Engineer: The target is an SRPBCC domain-containing protein from Bacillota: MYKDINLNIHYSSPEEIWHKINEVYKSMPYWAGNDNEVKWIGKDVDLWASVEPSGIQIAGIMPDYIWNEWYSSLRHKLTESLGYEIGEPEEGYAFKYWG

The starting nanobody, numbered sequentially along its chain, is: QVQLVESGGGLVQAGASLRLSCAASGSINSGADQIFGWYRQAPGKQRELVAAINLKTGRTNYADSVKGRFTISRDRAKNMVYLQMNSLKPEDTAVYYCNFIQLYGGRLTESWGQGTQVTVSS

Modelled complex:
Amino acid sequence: MYKDINLNIHYSSPEEIWHKINEVYKSMPYWAGNDNEVKWIGKDVDLWASVEPSGIQIAGIMPDYIWNEWYSSLRHKLTESLGYEIGEPEEGYAFKYWG
Amino acid sequence: QVQLVESGGGLVQAGASLRLSCAASGSINSGADQIFGWYRQAPGKQRELVAAINLKTGRTNYADSVKGRFTISRDRAKNMVYLQMNSLKPEDTAVYYCNFIQLYGGRLTESWGQGTQVTVSS
């Protein structure tokens, strides 16, 4: 199934925040990325992340039954690491700006 | 390190148009996320984001105050980013700054231009 979501993490976030995000990304199941590419690859799993003007994008293919747990885990890890509630802006999750 | 050179500012009457340009040179990493932003700062006010574009994907975002009047665009071949400003108002008067961010592996590099003055008289 196609997935395409944005998170309330703004591109102007400081380097400390990006370091924390990268550590969370690497901790998620199926991690297959490197310094230049954020991706998660497995059987029927092909996800990538990018940084867009409207927030972080996560997109690609993942079966719904894997996605539900994976995405919930991602949100929880990011929320704990970044110190504010992480979710989709269109669901009412506000961006945080540090400077 | 990426260097940014802005141009296109000036003094215009309300209702006029201006086109700002930002030329980037230096170490541009083709594999990273790359965001150009135009920011502005009026005297006594906080700097605010006006428009941003992802250089690779072309996706954009705009401040509410400029939607429908300003357009950000890119020329990937020339590493140029433009801000077309139409229907200018006195409240658009500010110093406009070009910003460039590269993100790779949790690392960030950031560059700012020197700024260009835009003055809109009534």
């Amino acid at each position: 199934m196609y997935k395409d979501i944005n998170l309330n993490i703004h591109y102007s976030s400081p380097e400390e925040i990006w370091h924390k995000i990268n550590e969370v990304y690497k901790s998620m199941p199926y991690w297959a990325g490197n310094d230049n590419e954020v991706k998660w690859i497995g059987k029927d799993v092909d996800l990538w992340a990018s940084v867009e003007p409207s927030g972080i994008q996560i997109a690609g293919i993942m079966p719904d039954y894997i996605w539900n747990e994976w995405y919930s885990s991602l949100r929880h890890k990011l929320t704990e690491s970044l110190g504010y509630e992480i979710g989709e802006p269109e669901e009412g999750y506000a961006f945080k700006y540090w400077g | 390190q990426v260097q940014l050179v802005e141009s296109g500012g000036g003094l215009v009457q309300a209702g006029a148009s201006l086109r700002l340009s930002c030329a980037a040179s230096g170490s541009i990493n083709s594999g990273a996320d790359q965001i150009f932003g135009w920011y502005r700062q009026a005297p006594g006010k906080q700097r605010e984001l006006v428009a941003a574009i992802n250089l690779k994907t072309g996706r954009t975002n705009y401040a509410d105050s400029v939607k429908g009047r300003f357009t950000i665009s890119r020329d990937r071949a020339k590493n140029m980013v433009y801000l077309q400003m139409n229907s200018l108002k006195p409240e658009d008067t500010a110093v406009y700054y070009c910003n460039f961010i590269q993100l790779y592996g949790g690392r960030l590099t950031e560059s700012w231009g020197q700024g260009t003055q835009v003055t809109v008289s009534s």

Analyst: All structures and binding outcomes here are computer predictions, not measurements.

Engineer: The first trial is D33S+G37R. What do those binder residues touch?

Analyst: Both lie in CDR1. Asp33 rests against target Ser50 and Val51 and hydrogen-bonds to the Val51 backbone, while Gly37 grazes target Tyr11. The calculation strongly disfavors the pair and yields no reliable binding pose. Serine may lose the aspartate's contacts, or arginine may crowd Tyr11.

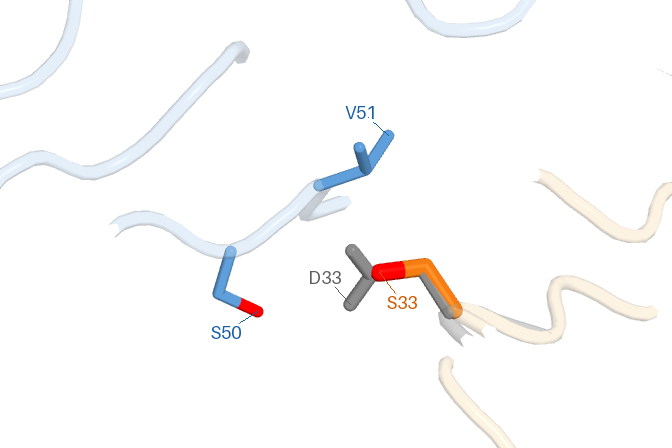
D33S beside target Ser50 and Val51, with the old side chain gray, the new one orange and target residues blue. These views use one predicted model apiece and draw its polar contacts as dashes; a bond that most other predictions lack is treated as absent in the text.

Engineer: What about G105T, in CDR3?

Analyst: Gly105 makes a backbone-to-backbone hydrogen bond with Asp35 in a target loop. Threonine is heavily disfavored, so the starting design remains the baseline. The new residue still bonds to that backbone and adds packing against target Asn22 and Val38, while binder Gly106 gains a bond to target His19. These contacts don't explain the loss; perhaps the loop needs glycine's flexibility.

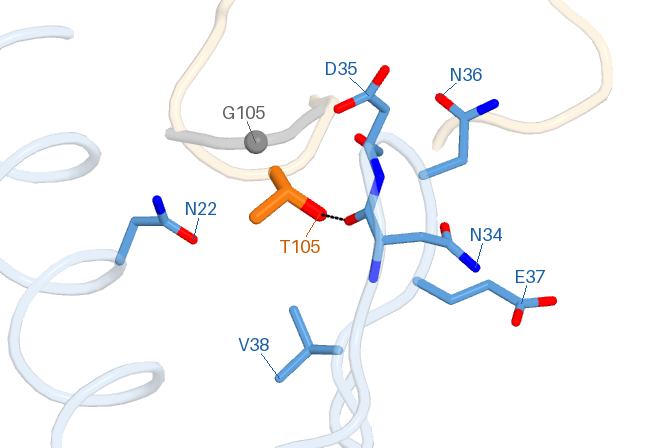
G105T with target Asn22 and the stretch from Asn34 to Val38.

Engineer: How does T57S+I101V fare?

Analyst: Thr57 in CDR2 touches and hydrogen-bonds to target Glu52, and Ile101 in CDR3 leans on target Tyr11. The calculation favors this pair, which becomes the baseline. Ser57 keeps the hydrogen bond and Val101 keeps the packing. Binder Tyr39 gains contact with target Gly99, while binder Ile35 leaves target Pro53. Smaller side chains may let the surfaces settle together, though neither substitution can be credited alone.

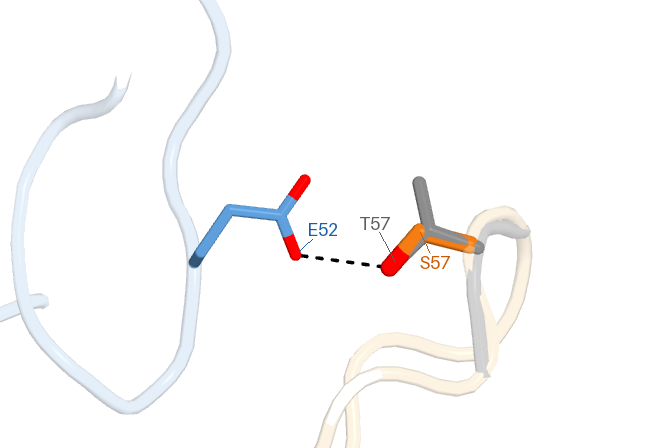
T57S next to target Glu52.

Engineer: And G37W+G105T on that baseline?

Analyst: Binder Gly37 has only a glancing contact with target Tyr11, and binder Gly105 bonds to the target's Asp35 backbone. This trial is strongly disfavored, with no dependable pose. G105T was already costly alone, so the tryptophan's share is unclear.

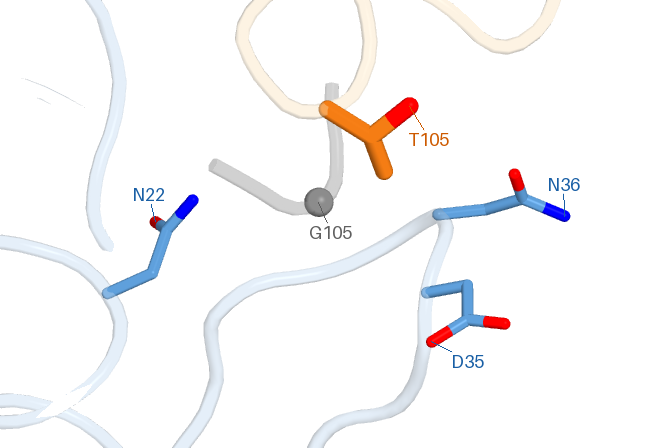
G105T near target Asn22, Asp35 and Asn36.

Engineer: What happens with I35M?

Analyst: Ile35, in CDR1, sits against target Tyr11 and Glu52. Methionine is disfavored by a wide margin, and the binder can't be placed with confidence. Both residues are hydrophobic, so shape probably matters: a longer, flexible chain may fit poorly where a compact, branched one sat.

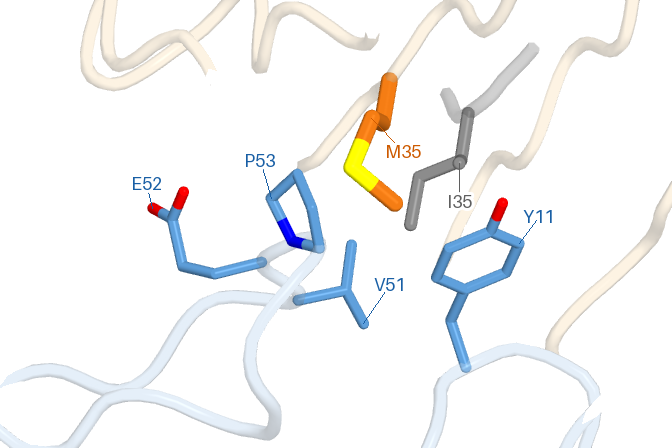
I35M among target Tyr11, Val51, Glu52 and Pro53.

Engineer: What does N54R+G106Q do?

Analyst: Asn54 in CDR2 hydrogen-bonds to target Glu52 and the Val51 backbone, and touches Glu52 and Pro53. Gly106 in CDR3 shares a backbone hydrogen bond with His19 in a target helix. The calculation sharply disfavors the pair, leaving no trustworthy pose. Either larger side chain could disrupt a close approach to the target's backbone.

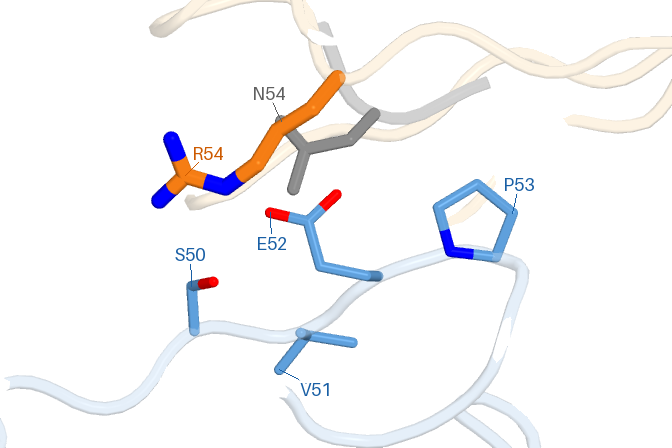
N54R alongside target Ser50 through Pro53.

Engineer: And I35R?

Analyst: This replaces the binder's hydrophobic contact with target Tyr11 and Glu52. It is strongly disfavored, again without a credible pose. Arginine might seem to suit the nearby glutamate, but like methionine it is long and may simply not fit. Burying its charge could add to the cost.

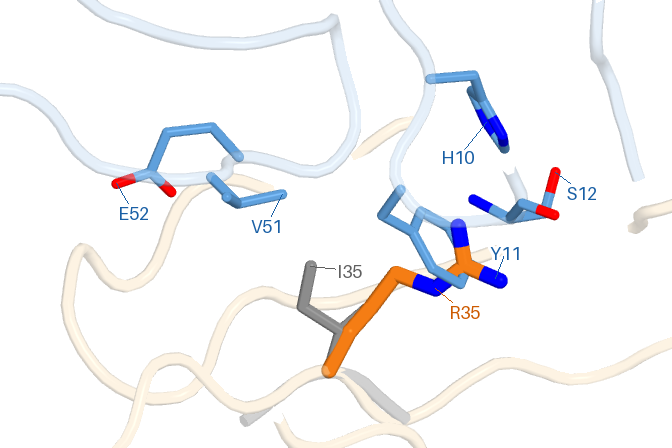
I35R laid onto the earlier design's pose, with target His10, Tyr11, Ser12, Val51 and Glu52.

Engineer: How about N99Y+G106W, both in CDR3?

Analyst: Asn99 just brushes target Tyr11, and Gly106 bonds to the target's His19 backbone. The pair is disfavored by the calculation. Tyr99 now packs against Tyr11, and Trp106 covers target Trp18, His19 and Asn22 but lacks the backbone bond. Binder Arg59 gains a salt bridge to target Asp4, while binder Tyr39 loses target Gly99. The added contacts may not repay the lost ones.

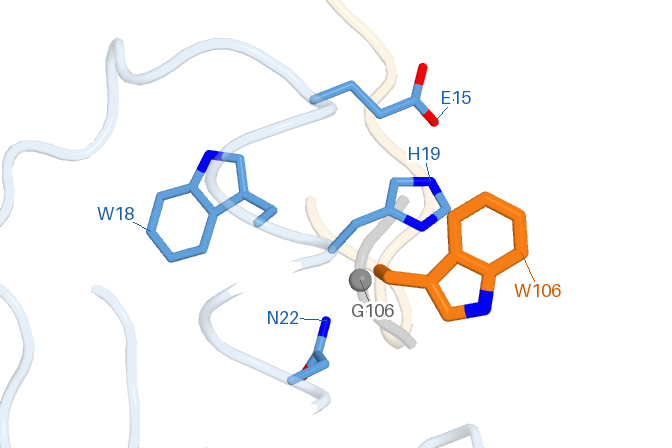
G106W with target Glu15, Trp18, His19 and Asn22.

Engineer: What does the calculation make of R59F?

Analyst: Arg59 in CDR2 lies against target Glu52. The substitution is neither favored nor disfavored, so the baseline stays. Phenylalanine keeps that packing, binder Asn61 gains a bond to the target's Pro53 backbone, and binder Tyr39 loses target Gly99. A positive charge seems dispensable here despite the neighboring acid.

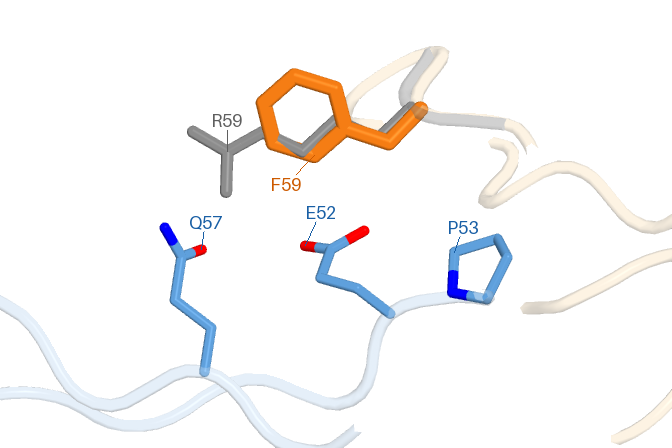
R59F beside target Glu52, Pro53 and Gln57.

Engineer: What about N54K+G105I?

Analyst: Binder Asn54 engages target Val51, Glu52 and Pro53, while binder Gly105 bonds to target Asp35. The calculation comes out heavily against this trial. Lys54 keeps the Val51 backbone bond and forms a salt bridge with Glu52, as does binder Arg59, but binder Ser57 loses its bond to that glutamate. Ile105 touches target Asn22, Trp31 and Asp35 without the backbone bond. Losing Gly105 is a plausible cause, though the lysine's effect isn't isolated.

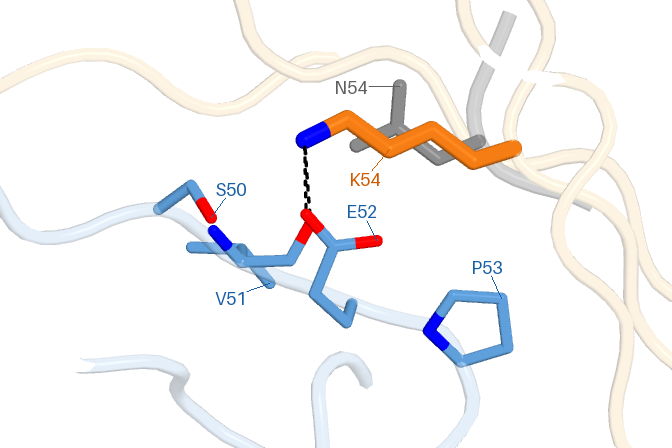
N54K with target Ser50, Val51, Glu52 and Pro53.

Engineer: And A32G, in CDR1?

Analyst: Ala32 has no consistent contact with the target. Glycine is favored by the calculation and joins the baseline. Its backbone hydrogen-bonds to the backbone of target Asn36, although binder Asp33 now sits near the like charge of target Glu52. Removing the methyl group probably lets the loop bend or approach enough to make the new bond.

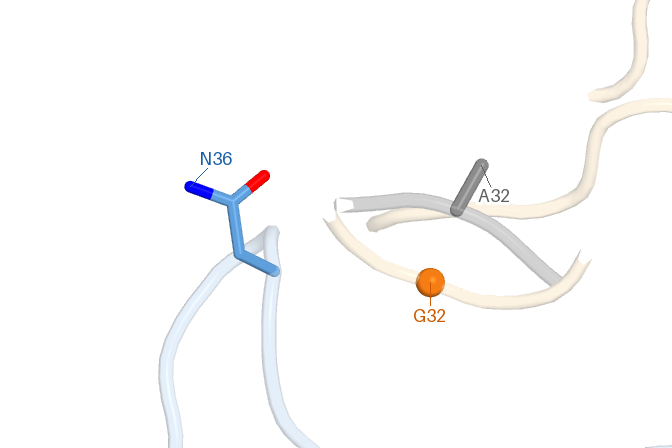
A32G next to target Asn36.

Engineer: How does G105Y compare with that baseline?

Analyst: Binder Gly105 still pairs with the backbone of target Asp35. Tyrosine is strongly disfavored. It touches and hydrogen-bonds to both Asp35 and Asn36, but the backbone bonds from binder Gly32 to target Asn36 and binder Gly106 to target His19 disappear. As with threonine, extra local contacts don't compensate, suggesting that a side chain here disturbs the loop's fit.

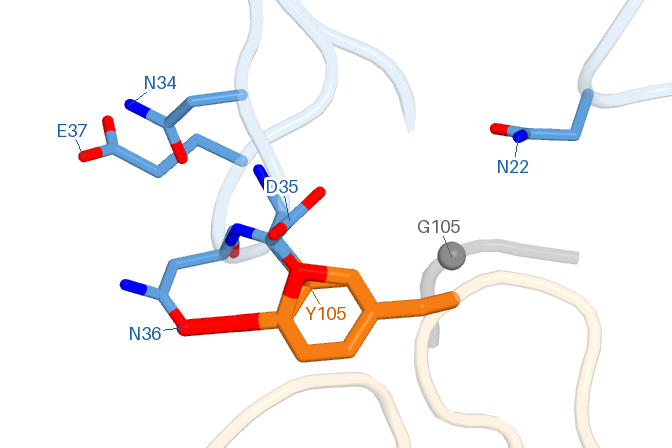
G105Y with target Asn22 and Asn34 through Glu37.

Engineer: What if both neighbors change, as in G105E+G106Y?

Analyst: These glycines bond to the backbones of target Asp35 and His19, respectively. The calculation disfavors the pair by a large margin. Both bonds go, along with binder Gly32's bond to target Asn36. Tyr106 rests on target Asn22, and Glu105 brings its negative charge against Asp35. Repulsion probably compounds the problem of bulk.

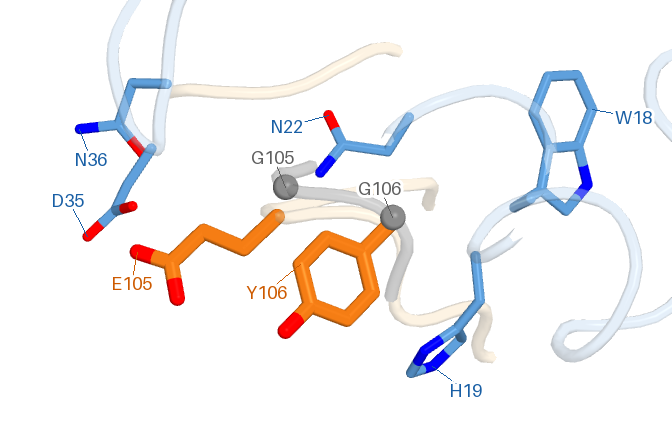
G105E+G106Y among target Trp18, His19, Asn22, Asp35 and Asn36.

Engineer: What happens with Q102R+L108K?

Analyst: In CDR3, Gln102 has no stable target contact, while Leu108 touches target Glu15 and bonds to it through its own backbone. The calculation favors the pair, and both carry forward. Lys108 keeps those contacts, lies against target Trp18, and hydrogen-bonds to the backbones of target Ser12 and Ser13. Arg102 only skims target Asn36. Elsewhere, binder Arg59, Asn61 and Leu103 gain contacts with target Gln57, Trp98 and Tyr11, respectively. Lysine plausibly suits this site by combining a hydrocarbon stem with a hydrogen-bonding tip, but arginine may contribute too.

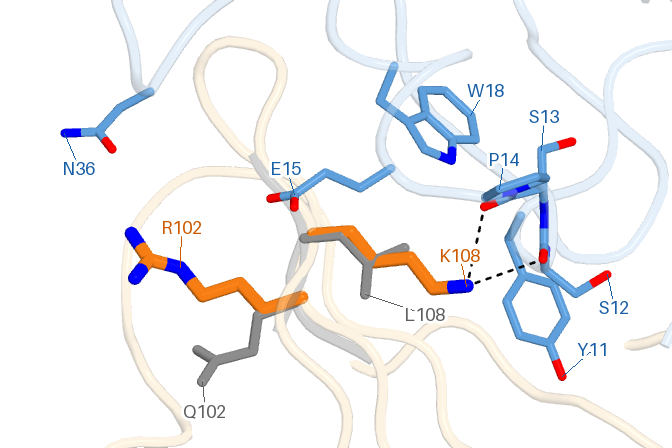
Q102R+L108K with target Tyr11 through Glu15, Trp18 and Asn36.

Engineer: And T60S+G106V?

Analyst: Thr60 in CDR2 lightly touches target Pro53, and binder Gly106 holds the target's His19 backbone. This combination is strongly disfavored. Ser60 remains peripheral, while Val106 trades the backbone bond for packing against target His19 and Asn22. Binder Tyr104 picks up target Asn36 as binder Gly32 loses it, and binder Lys108 loses its bond to target Glu15 and its contact with Trp18. Valine may be displacing CDR3.

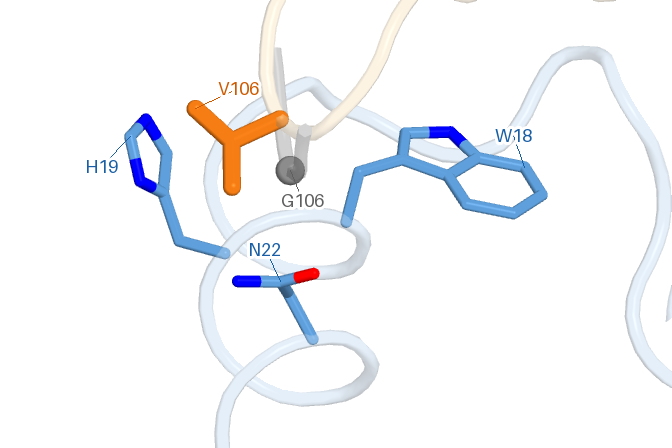
G106V beside target Trp18, His19 and Asn22.

Engineer: What about T60L alone?

Analyst: Binder Thr60 has just that faint contact with target Pro53. The calculation is essentially indifferent, and the baseline keeps threonine. Leucine scarcely reaches Pro53 either. This tolerance points toward valine as the problem in the previous trial, without proving serine harmless.

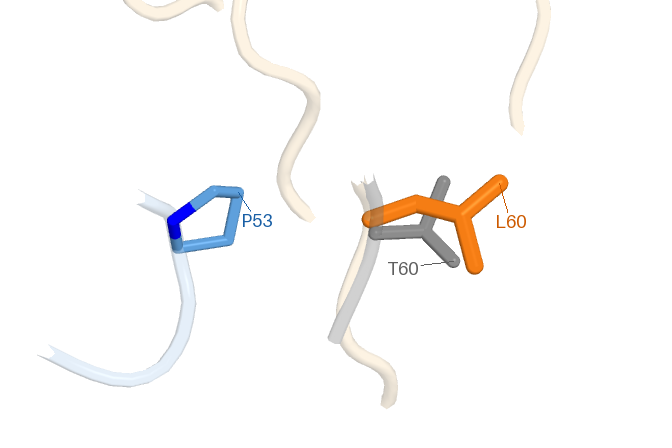
T60L near target Pro53.

Engineer: How does I35V+G106T fare?

Analyst: In this baseline, binder Ile35 packs against target Tyr11 and Val51, and binder Gly106 bonds to the target's His19 backbone. The pair is disfavored and isn't kept. Val35 retains Tyr11 but loses Val51. Thr106 hydrogen-bonds to His19 and touches it and Asn22, yet the backbone-to-backbone bond is gone, as are the bonds from binder Gly32 to target Asn36 and binder Lys108 to target Glu15. Reduced packing at 35, added bulk at 106, or both could be responsible.

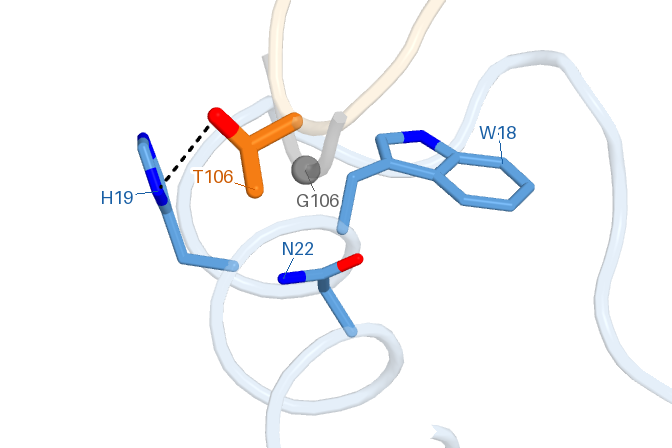
G106T with target Trp18, His19 and Asn22.

Engineer: Which design comes out best overall?

Analyst: The one carrying A32G+T57S+I101V+Q102R+L108K. The calculation strongly favors it over the start and predicts its interface with confidence. Its sequence is: QVQLVESGGGLVQAGASLRLSCAASGSINSGGDQIFGWYRQAPGKQRELVAAINLKSGRTNYADSVKGRFTISRDRAKNMVYLQMNSLKPEDTAVYYCNFVRLYGGRKTESWGQGTQVTVSS

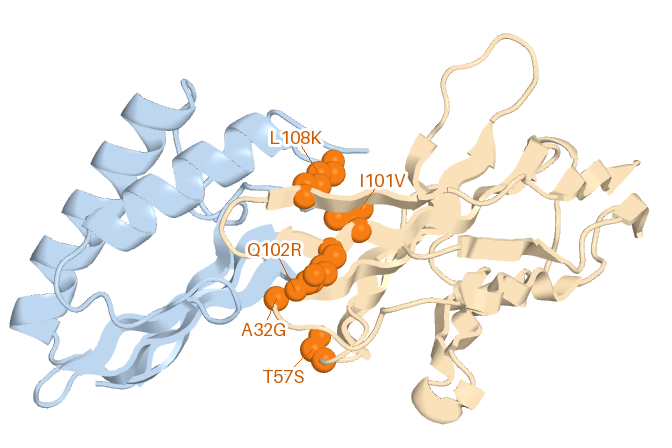
The whole final complex, with the target pale blue, the binder pale orange and side chains that differ from the start as orange spheres.

Engineer: So what does this target want from a binder?

Analyst: The predictions favor a mostly hydrophobic cradle around target Tyr11, formed by binder Ile35, Tyr39, Leu49, Ala52, Val101 and Leu103, with Tyr39 supplying a hydrogen bond. Position 35 does best with isoleucine among the residues tried; avoid long chains such as methionine and arginine.

Along the target strand from Ser50 to Glu52, the favored design uses short polar residues, Asp33, Asn54 and Ser57, for hydrogen bonds. Long, positive replacements at 54 appear only in disfavored pairs. Binder position 59 tolerates phenylalanine, and 60 tolerates leucine. At 108, lysine, favored together with Arg102, reaches the target's Ser12 and Ser13 backbones while packing against Glu15 and Trp18.

Finally, the predictions favor glycine at binder positions 32, 105 and 106, whose backbones meet those of target Asn36, Asp35 and His19. Avoid adding side chains there, even when they offer more contacts. The evidence is direct at 32 and 105, and suggestive at 106, which changes only alongside other substitutions.